Antibody mutations against Flowering-promoting factor 1-like protein 1

The target is Flowering-promoting factor 1-like protein 1 from Mesangiospermae: MSVWVFNSNGVITTQNASKRKALVHLPTGQVVSSYSSLEQILRELGWERYYEGESDLYQFHKHSSIDLISLPRDFSRFSSVYMYDIVIKNPNIFHVRDV

The starting antibody Fv, with heavy (HC) and light (LC) chains each numbered sequentially: VH: EVQLVESGGGLVQPGGSLRLSCAASGFTFRLWPMNWVRQAPGKGLEWVGEIKNKLNNYTTHYAESVKGRFTISRDDSKNSLYLQMNSLKTEDTAVYYCARILTFPDPDSDNELFQDPWGQGTTVTVSS VL: DIVMTQTPLSLSVTPGQPASISCKSSQSLVDEYGFTLLNWVLQKPGQSPQRLIYEASNRDSGVPDRFSGSGSGTDFTLKISRVEAEDVGVYYCMQIYNLITFGQGTKLEIK

Folding the sequences together gives this model.
Amino acid sequence: MSVWVFNSNGVITTQNASKRKALVHLPTGQVVSSYSSLEQILRELGWERYYEGESDLYQFHKHSSIDLISLPRDFSRFSSVYMYDIVIKNPNIFHVRDV
Amino acid sequence: EVQLVESGGGLVQPGGSLRLSCAASGFTFRLWPMNWVRQAPGKGLEWVGEIKNKLNNYTTHYAESVKGRFTISRDDSKNSLYLQMNSLKTEDTAVYYCARILTFPDPDSDNELFQDPWGQGTTVTVSS
Amino acid sequence: DIVMTQTPLSLSVTPGQPASISCKSSQSLVDEYGFTLLNWVLQKPGQSPQRLIYEASNRDSGVPDRFSGSGSGTDFTLKISRVEAEDVGVYYCMQIYNLITFGQGTKLEIK
């Protein structure tokens, strides 16, 4: 399975699914290991659940913007493409690390 | 630019009390755990304690040497960290630093989140 | 509590010569994801401490490549391949795995 990633130049590339990535929440120093913990963090950042989109997605929006975070419902499908999207939409809060 | 500025140090007698402040700027203070670290004259660095952010319920932890005598608090609306020191002893004489200590710095950024900012310190002298 | 033990406590080095500082922790500093939560910090005379190395082996931006960190688990080493005059100060290992603990410090002086 190929995943899409942004590098530091904003270029979209594909990556082998065998390369493991972790989303780190910099303020707590914790790896995001569940949607429960991710939702708590996102709510503190001003994100709210968004239910008007596709029913097979786990989505968040900010009240003051048109930004939308769209995630697969199953956390096991939470891959680096979604991690980089979270980084871009929350500057200085998250980092993607190789494990 | 990320800055931490300590204040409130001074000369105090044993058994007295003192309150230190740390003013933070240049980052979203409310999201980050904060630390106090001290250094006695001619000695090494000693961690004093921490206070977590709101997500972690503002939980505090203290070094055994100060537990029960020192209290860390914060006011996120004022971007301020505090250290209340009670029952002071001569061995509490030190320079006191506030610090934001990152577990995972961002090495691919020239932003200030790569740094572990420390203040310049404020001196506490406990002497008869 | 995690105890950090640093050796030696003092080093006197001829300029241009190598230096090596050892740090041992009372328990592993590797977390469940494989991150090693050990930093090296330098306090130059009259200055606030500054981080040199993070995650045992990664140099901070602006740190010369003559500094290198190594080790995993409980045994860590900081090496300076060629000591220069600006390297004087006190070097601390610092664990951030559970709370924060410093080693005793190693004072580096030029002989």

All structures and effects described here are computed with a structure prediction model, not measured.

What does LC E55W do in CDR-L2?

Result: The design ranks far lower than the start, which remains the parent sequence. LC Glu55 forms a salt bridge with Arg97 on a target strand, and with tryptophan there the model cannot place the antibody reliably. Lost charge, added bulk or both could be responsible.

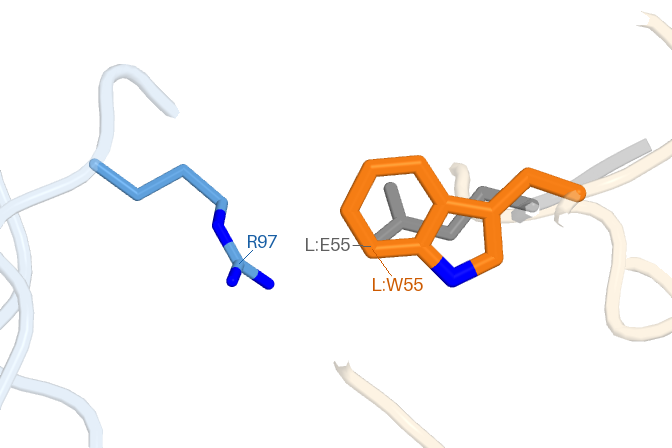
LC E55W beside target Arg97, with the old side chain in gray, the new one in orange and the target in blue. In every panel, a dashed line is a polar contact in that particular model; the discussion ignores those that don't recur across predictions.

How does HC L31Q fare in CDR-H1?

Result: Computed binding goes down, and leucine stays. HC Leu31 rests against target Pro27 and Leu45, whereas the glutamine design yields no trustworthy complex. A polar amide is probably a poor partner for these nonpolar side chains.

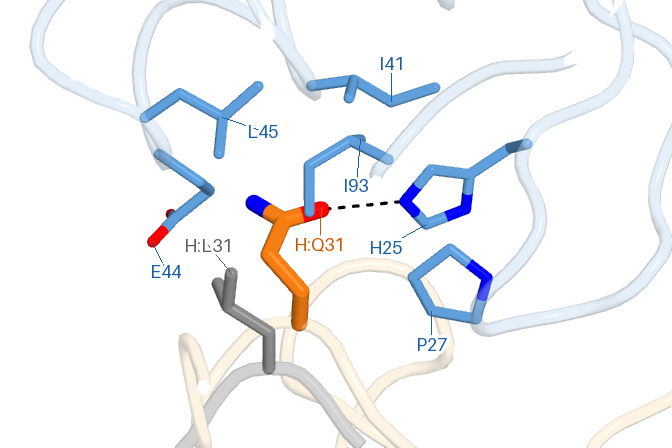
HC L31Q with nearby target residues, including Pro27 and Leu45.

What happens with HC K54R in CDR-H2?

Result: This design comes out ahead in the prediction and becomes the parent sequence. Lysine only grazes Glu44 on the target helix, while arginine forms a salt bridge with it, and neighboring HC Leu55 gains contact with the same glutamate. The charge is unchanged, so arginine's longer reach and broad guanidinium group may be what helps.

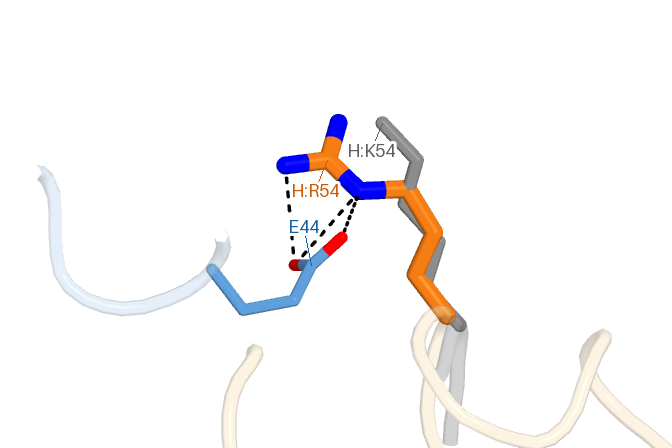
HC K54R beside target Glu44.

What is the effect of LC Y33S in CDR-L1?

Result: It gives a much poorer predicted binder than the parent sequence and is dropped. The LC Tyr33 ring lies against Val31 on a target strand. With serine the binding arrangement becomes uncertain, plausibly because so small and polar a side chain cannot cover the valine.

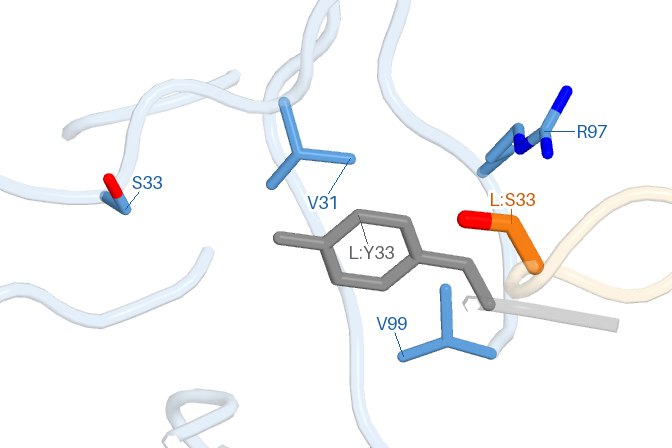
LC Y33S with target Val31, Ser33, Arg97 and Val99.

How does HC L55V in CDR-H2 compare with the parent sequence?

Result: It ranks lower, so leucine is retained. HC Leu55 sits against target Gln40 and Glu44. Valine keeps those contacts, adds target Ile41 and makes a backbone hydrogen bond to Gln40, while HC Arg30 gains a salt bridge to Glu44. These gains do not explain the decline, a reminder that more contacts need not mean a better design.

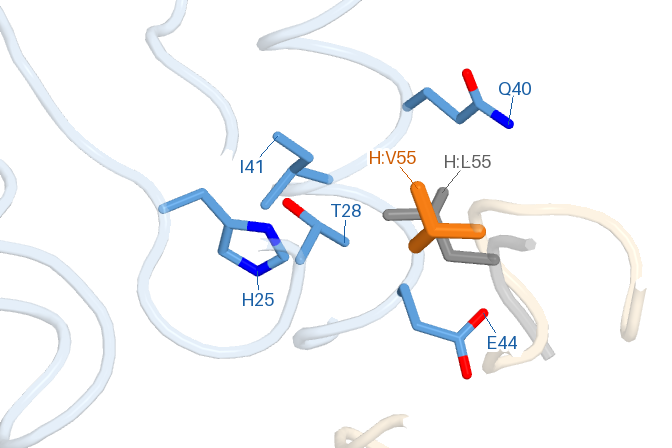
HC L55V with target residues including Gln40, Ile41 and Glu44.

What follows from HC N53M in the same loop?

Result: The design is predicted to bind far more tightly, and the mutation joins HC K54R in the parent sequence. Asparagine only brushes target Pro27 and Thr28, whereas methionine settles against Pro27. A flexible, nonpolar side chain likely suits the proline ring better than an amide that is costly to remove from water.

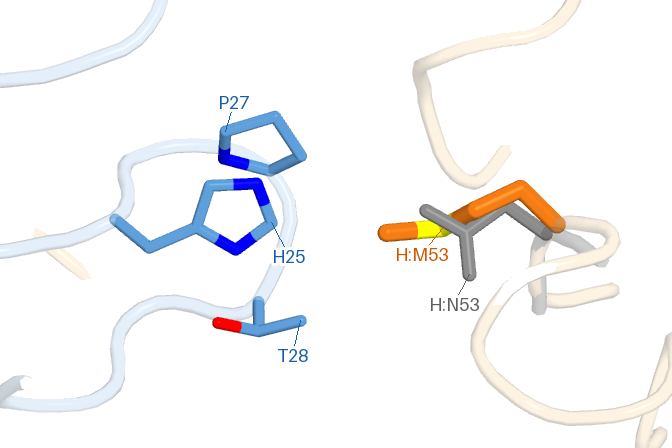
HC N53M with target His25, Pro27 and Thr28.

What about an aromatic ring in CDR-H2, through HC R54Y?

Result: Computed binding falls sharply, and arginine stays. Tyrosine still lies against target Glu44 but cannot form arginine's salt bridge. Taken with the lysine comparison, this suggests that the position needs a positive charge placed well enough to pair with the glutamate.

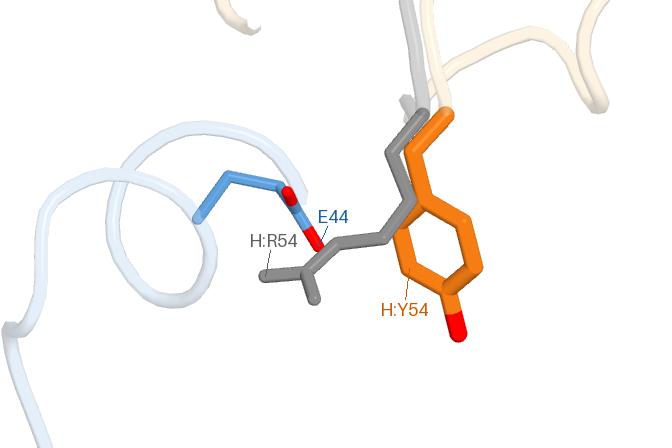
HC R54Y beside target Glu44.

How does HC F114V affect CDR-H3?

Result: The ranking is about the same, and the parent sequence is kept. HC Phe114 touches target Leu26 and Asn92, while valine has no consistent contact with the target. HC Glu112 gains a hydrogen bond to Asn92, which may compensate, or the ring may simply contribute little.

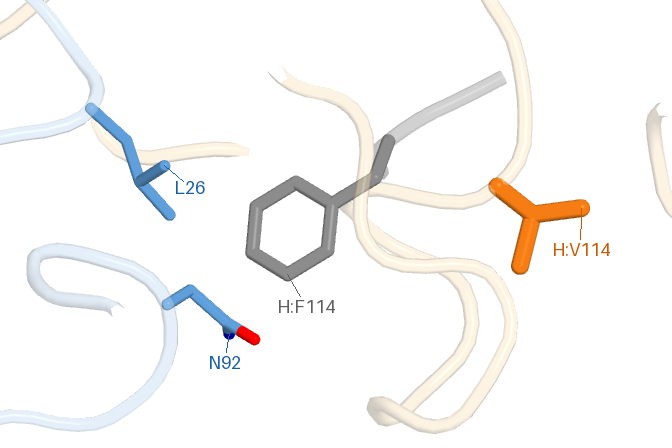
HC F114V with target Leu26 and Asn92.

What does HC P107D do, also in CDR-H3?

Result: Predicted binding hardly moves, so proline stays. Its contact with target His95 disappears and aspartate finds no lasting partner, while HC Thr103 comes up against target Gly29. The loop seems able to trade one small contact for another.

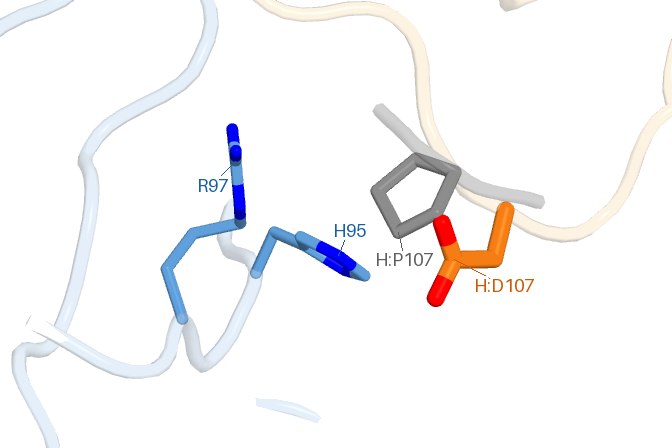
HC P107D with target His95 and Arg97.

Where does HC L113T in CDR-H3 rank?

Result: It is roughly level with the parent sequence and is not carried forward. Threonine touches target Asn92 as leucine does. However, HC Asn111 loses its hydrogen bond to Asn92, and HC Phe114 loses contact with target Leu26 and Asn92. These interactions therefore appear to carry little weight.

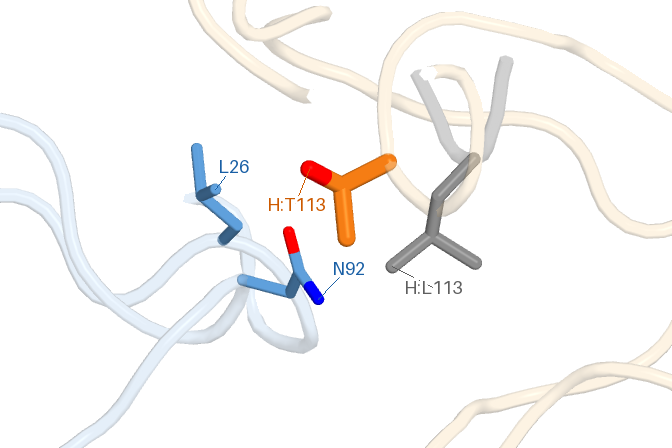
HC L113T with target Leu26 and Asn92.

What happens when HC F114N replaces a ring with an amide?

Result: Computed binding is essentially unchanged, and phenylalanine remains. Asparagine gives up the contacts with target Leu26 and Asn92, while HC Thr103 meets target Gly29. Since valine and asparagine are both tolerated, this position seems to need neither a ring nor a nonpolar side chain.

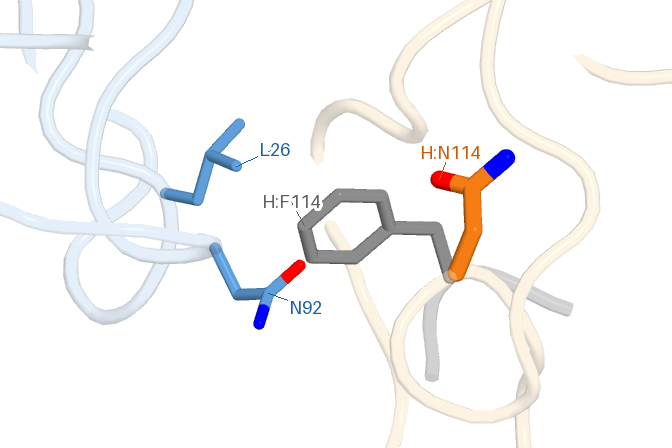
HC F114N with target Leu26 and Asn92.

How does HC F104M fare in CDR-H3?

Result: The design about ties with the parent sequence, which stays as it is. HC Phe104 contacts target Val24, Leu26, Gly29 and Arg97, and methionine keeps only Val24 and Gly29. Nonpolar cover of that smaller patch may be enough, although this says nothing about a small or polar replacement.

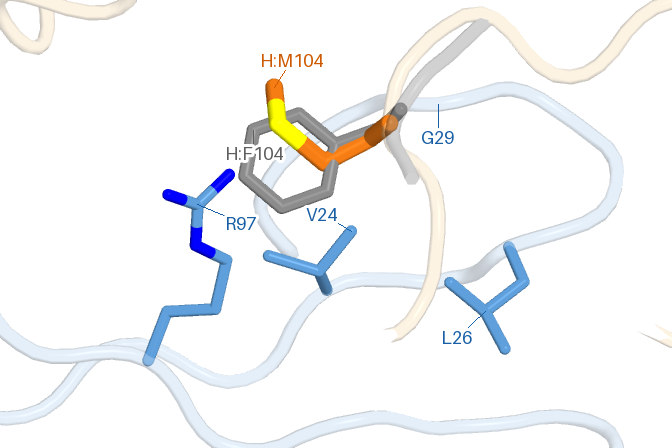
HC F104M with target Val24, Leu26, Gly29 and Arg97.

What comes of HC N56W in CDR-H2?

Result: The prediction shows no clear difference, and the mutation is left out. Asparagine just skims target Thr28, whereas tryptophan lies against both Thr28 and Gln30. Covering these polar residues with a large ring apparently offers little.

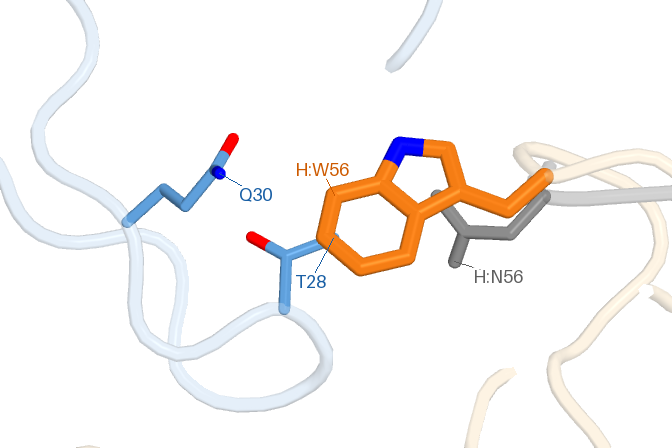
HC N56W with target Thr28 and Gln30.

What is the effect of HC L55Y?

Result: The design comes out far behind in the prediction and is set aside. In the current parent sequence, HC Leu55 fits against Gln40, Ile41 and Glu44 of the target helix. Tyrosine keeps Ile41 and Glu44, loses Gln40, and touches and hydrogen bonds to target His25. The long, flat ring may fit the helix less well, with the new bond unable to make up for it.

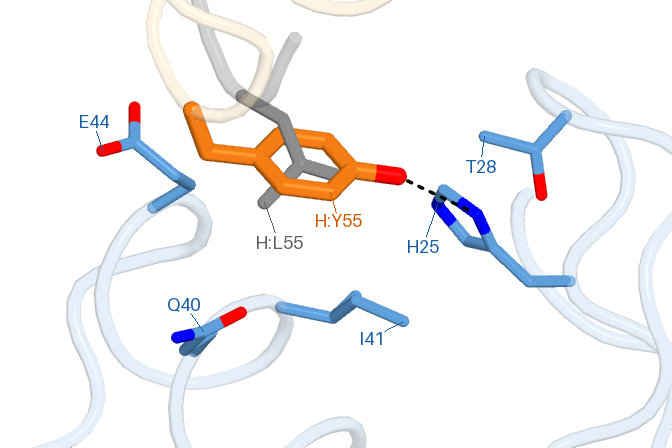
HC L55Y with target residues including His25, Gln40, Ile41 and Glu44.

How does HC L55N compare with the parent sequence?

Result: It is predicted to bind much more weakly, so leucine stays again. Asparagine retains target Glu44 but loses Gln40 and Ile41, and HC Met53 loses its contact with target Pro27. HC Arg30 gains a salt bridge to Glu44, without rescuing the design. With valine, tyrosine and asparagine all behind, leucine's size, shape and nonpolar character probably matter together.

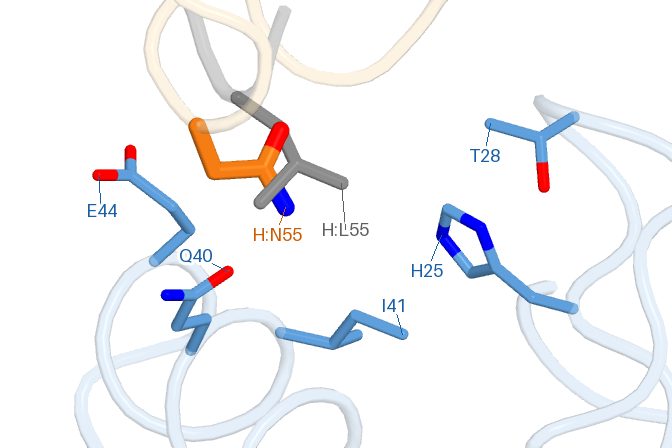
HC L55N with target residues including Gln40, Ile41 and Glu44.

What does HC D106P do in CDR-H3?

Result: Computed binding goes up, and the mutation enters the parent sequence. HC Asp106 hydrogen bonds to target His95 in the starting design but has only a glancing contact with it by this stage. Proline makes no persistent target contact itself, yet adjacent HC Pro107 now reaches target Leu26. The benefit may be indirect, with proline restricting the backbone to a favorable loop shape.

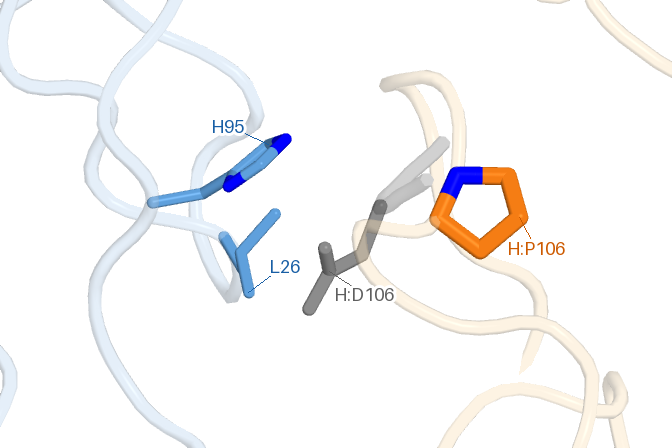
HC D106P with target Leu26 and His95.

Where does HC W32L in CDR-H1 rank?

Result: It ranks far lower than the parent sequence, and tryptophan is kept. HC Trp32 covers target Leu26 and Pro27, and with leucine the model finds no dependable placement for the antibody. Leucine is also nonpolar, so the breadth of the indole ring is likely what counts.

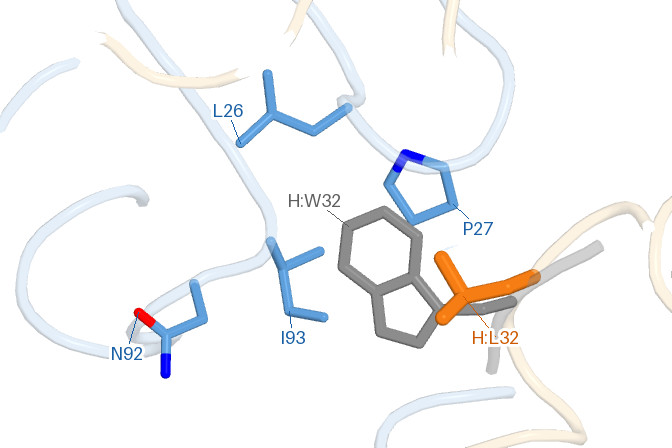
HC W32L with target Leu26, Pro27, Asn92 and Ile93.

Which design ranks highest overall?

It combines HC N53M, K54R and D106P, and is a far better predicted binder than the start, with a confidently modelled interface. Its sequence is: VH: EVQLVESGGGLVQPGGSLRLSCAASGFTFRLWPMNWVRQAPGKGLEWVGEIKMRLNNYTTHYAESVKGRFTISRDDSKNSLYLQMNSLKTEDTAVYYCARILTFPPPDSDNELFQDPWGQGTTVTVSS VL: DIVMTQTPLSLSVTPGQPASISCKSSQSLVDEYGFTLLNWVLQKPGQSPQRLIYEASNRDSGVPDRFSGSGSGTDFTLKISRVEAEDVGVYYCMQIYNLITFGQGTKLEIK

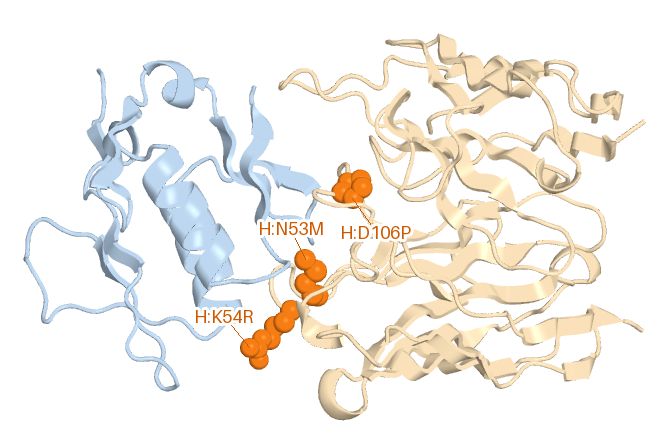
The final complex, with the target in pale blue, the binder in pale orange and side chains that differ from the start as orange spheres.

What does this target want from a binder?

The predictions favor nonpolar cover around the target loop at Leu26 and Pro27: a broad ring at HC Trp32, a flexible chain at HC Met53, and HC Leu31 against nearby target Leu45. On the target helix, they favor HC Leu55 against Gln40, Ile41 and Glu44, with HC Arg54 forming a salt bridge to Glu44. On the target strands, they favor the LC Tyr33 ring against Val31 and the negative charge of LC Glu55 opposite Arg97.

CDR-H3 is more forgiving. Proline is preferred to aspartate at HC position 106, while the single mutations tried at HC positions 104, 107, 113 and 114 change little, as does added bulk at HC position 56 in CDR-H2.

The predictions argue against exchanging HC Arg54 or LC Glu55 for an aromatic residue, shrinking HC Trp32 or LC Tyr33, making HC Leu31 polar, or giving HC Leu55 a smaller, bulkier or polar replacement. Matching shape and chemistry at these positions appears to count for more than adding contacts.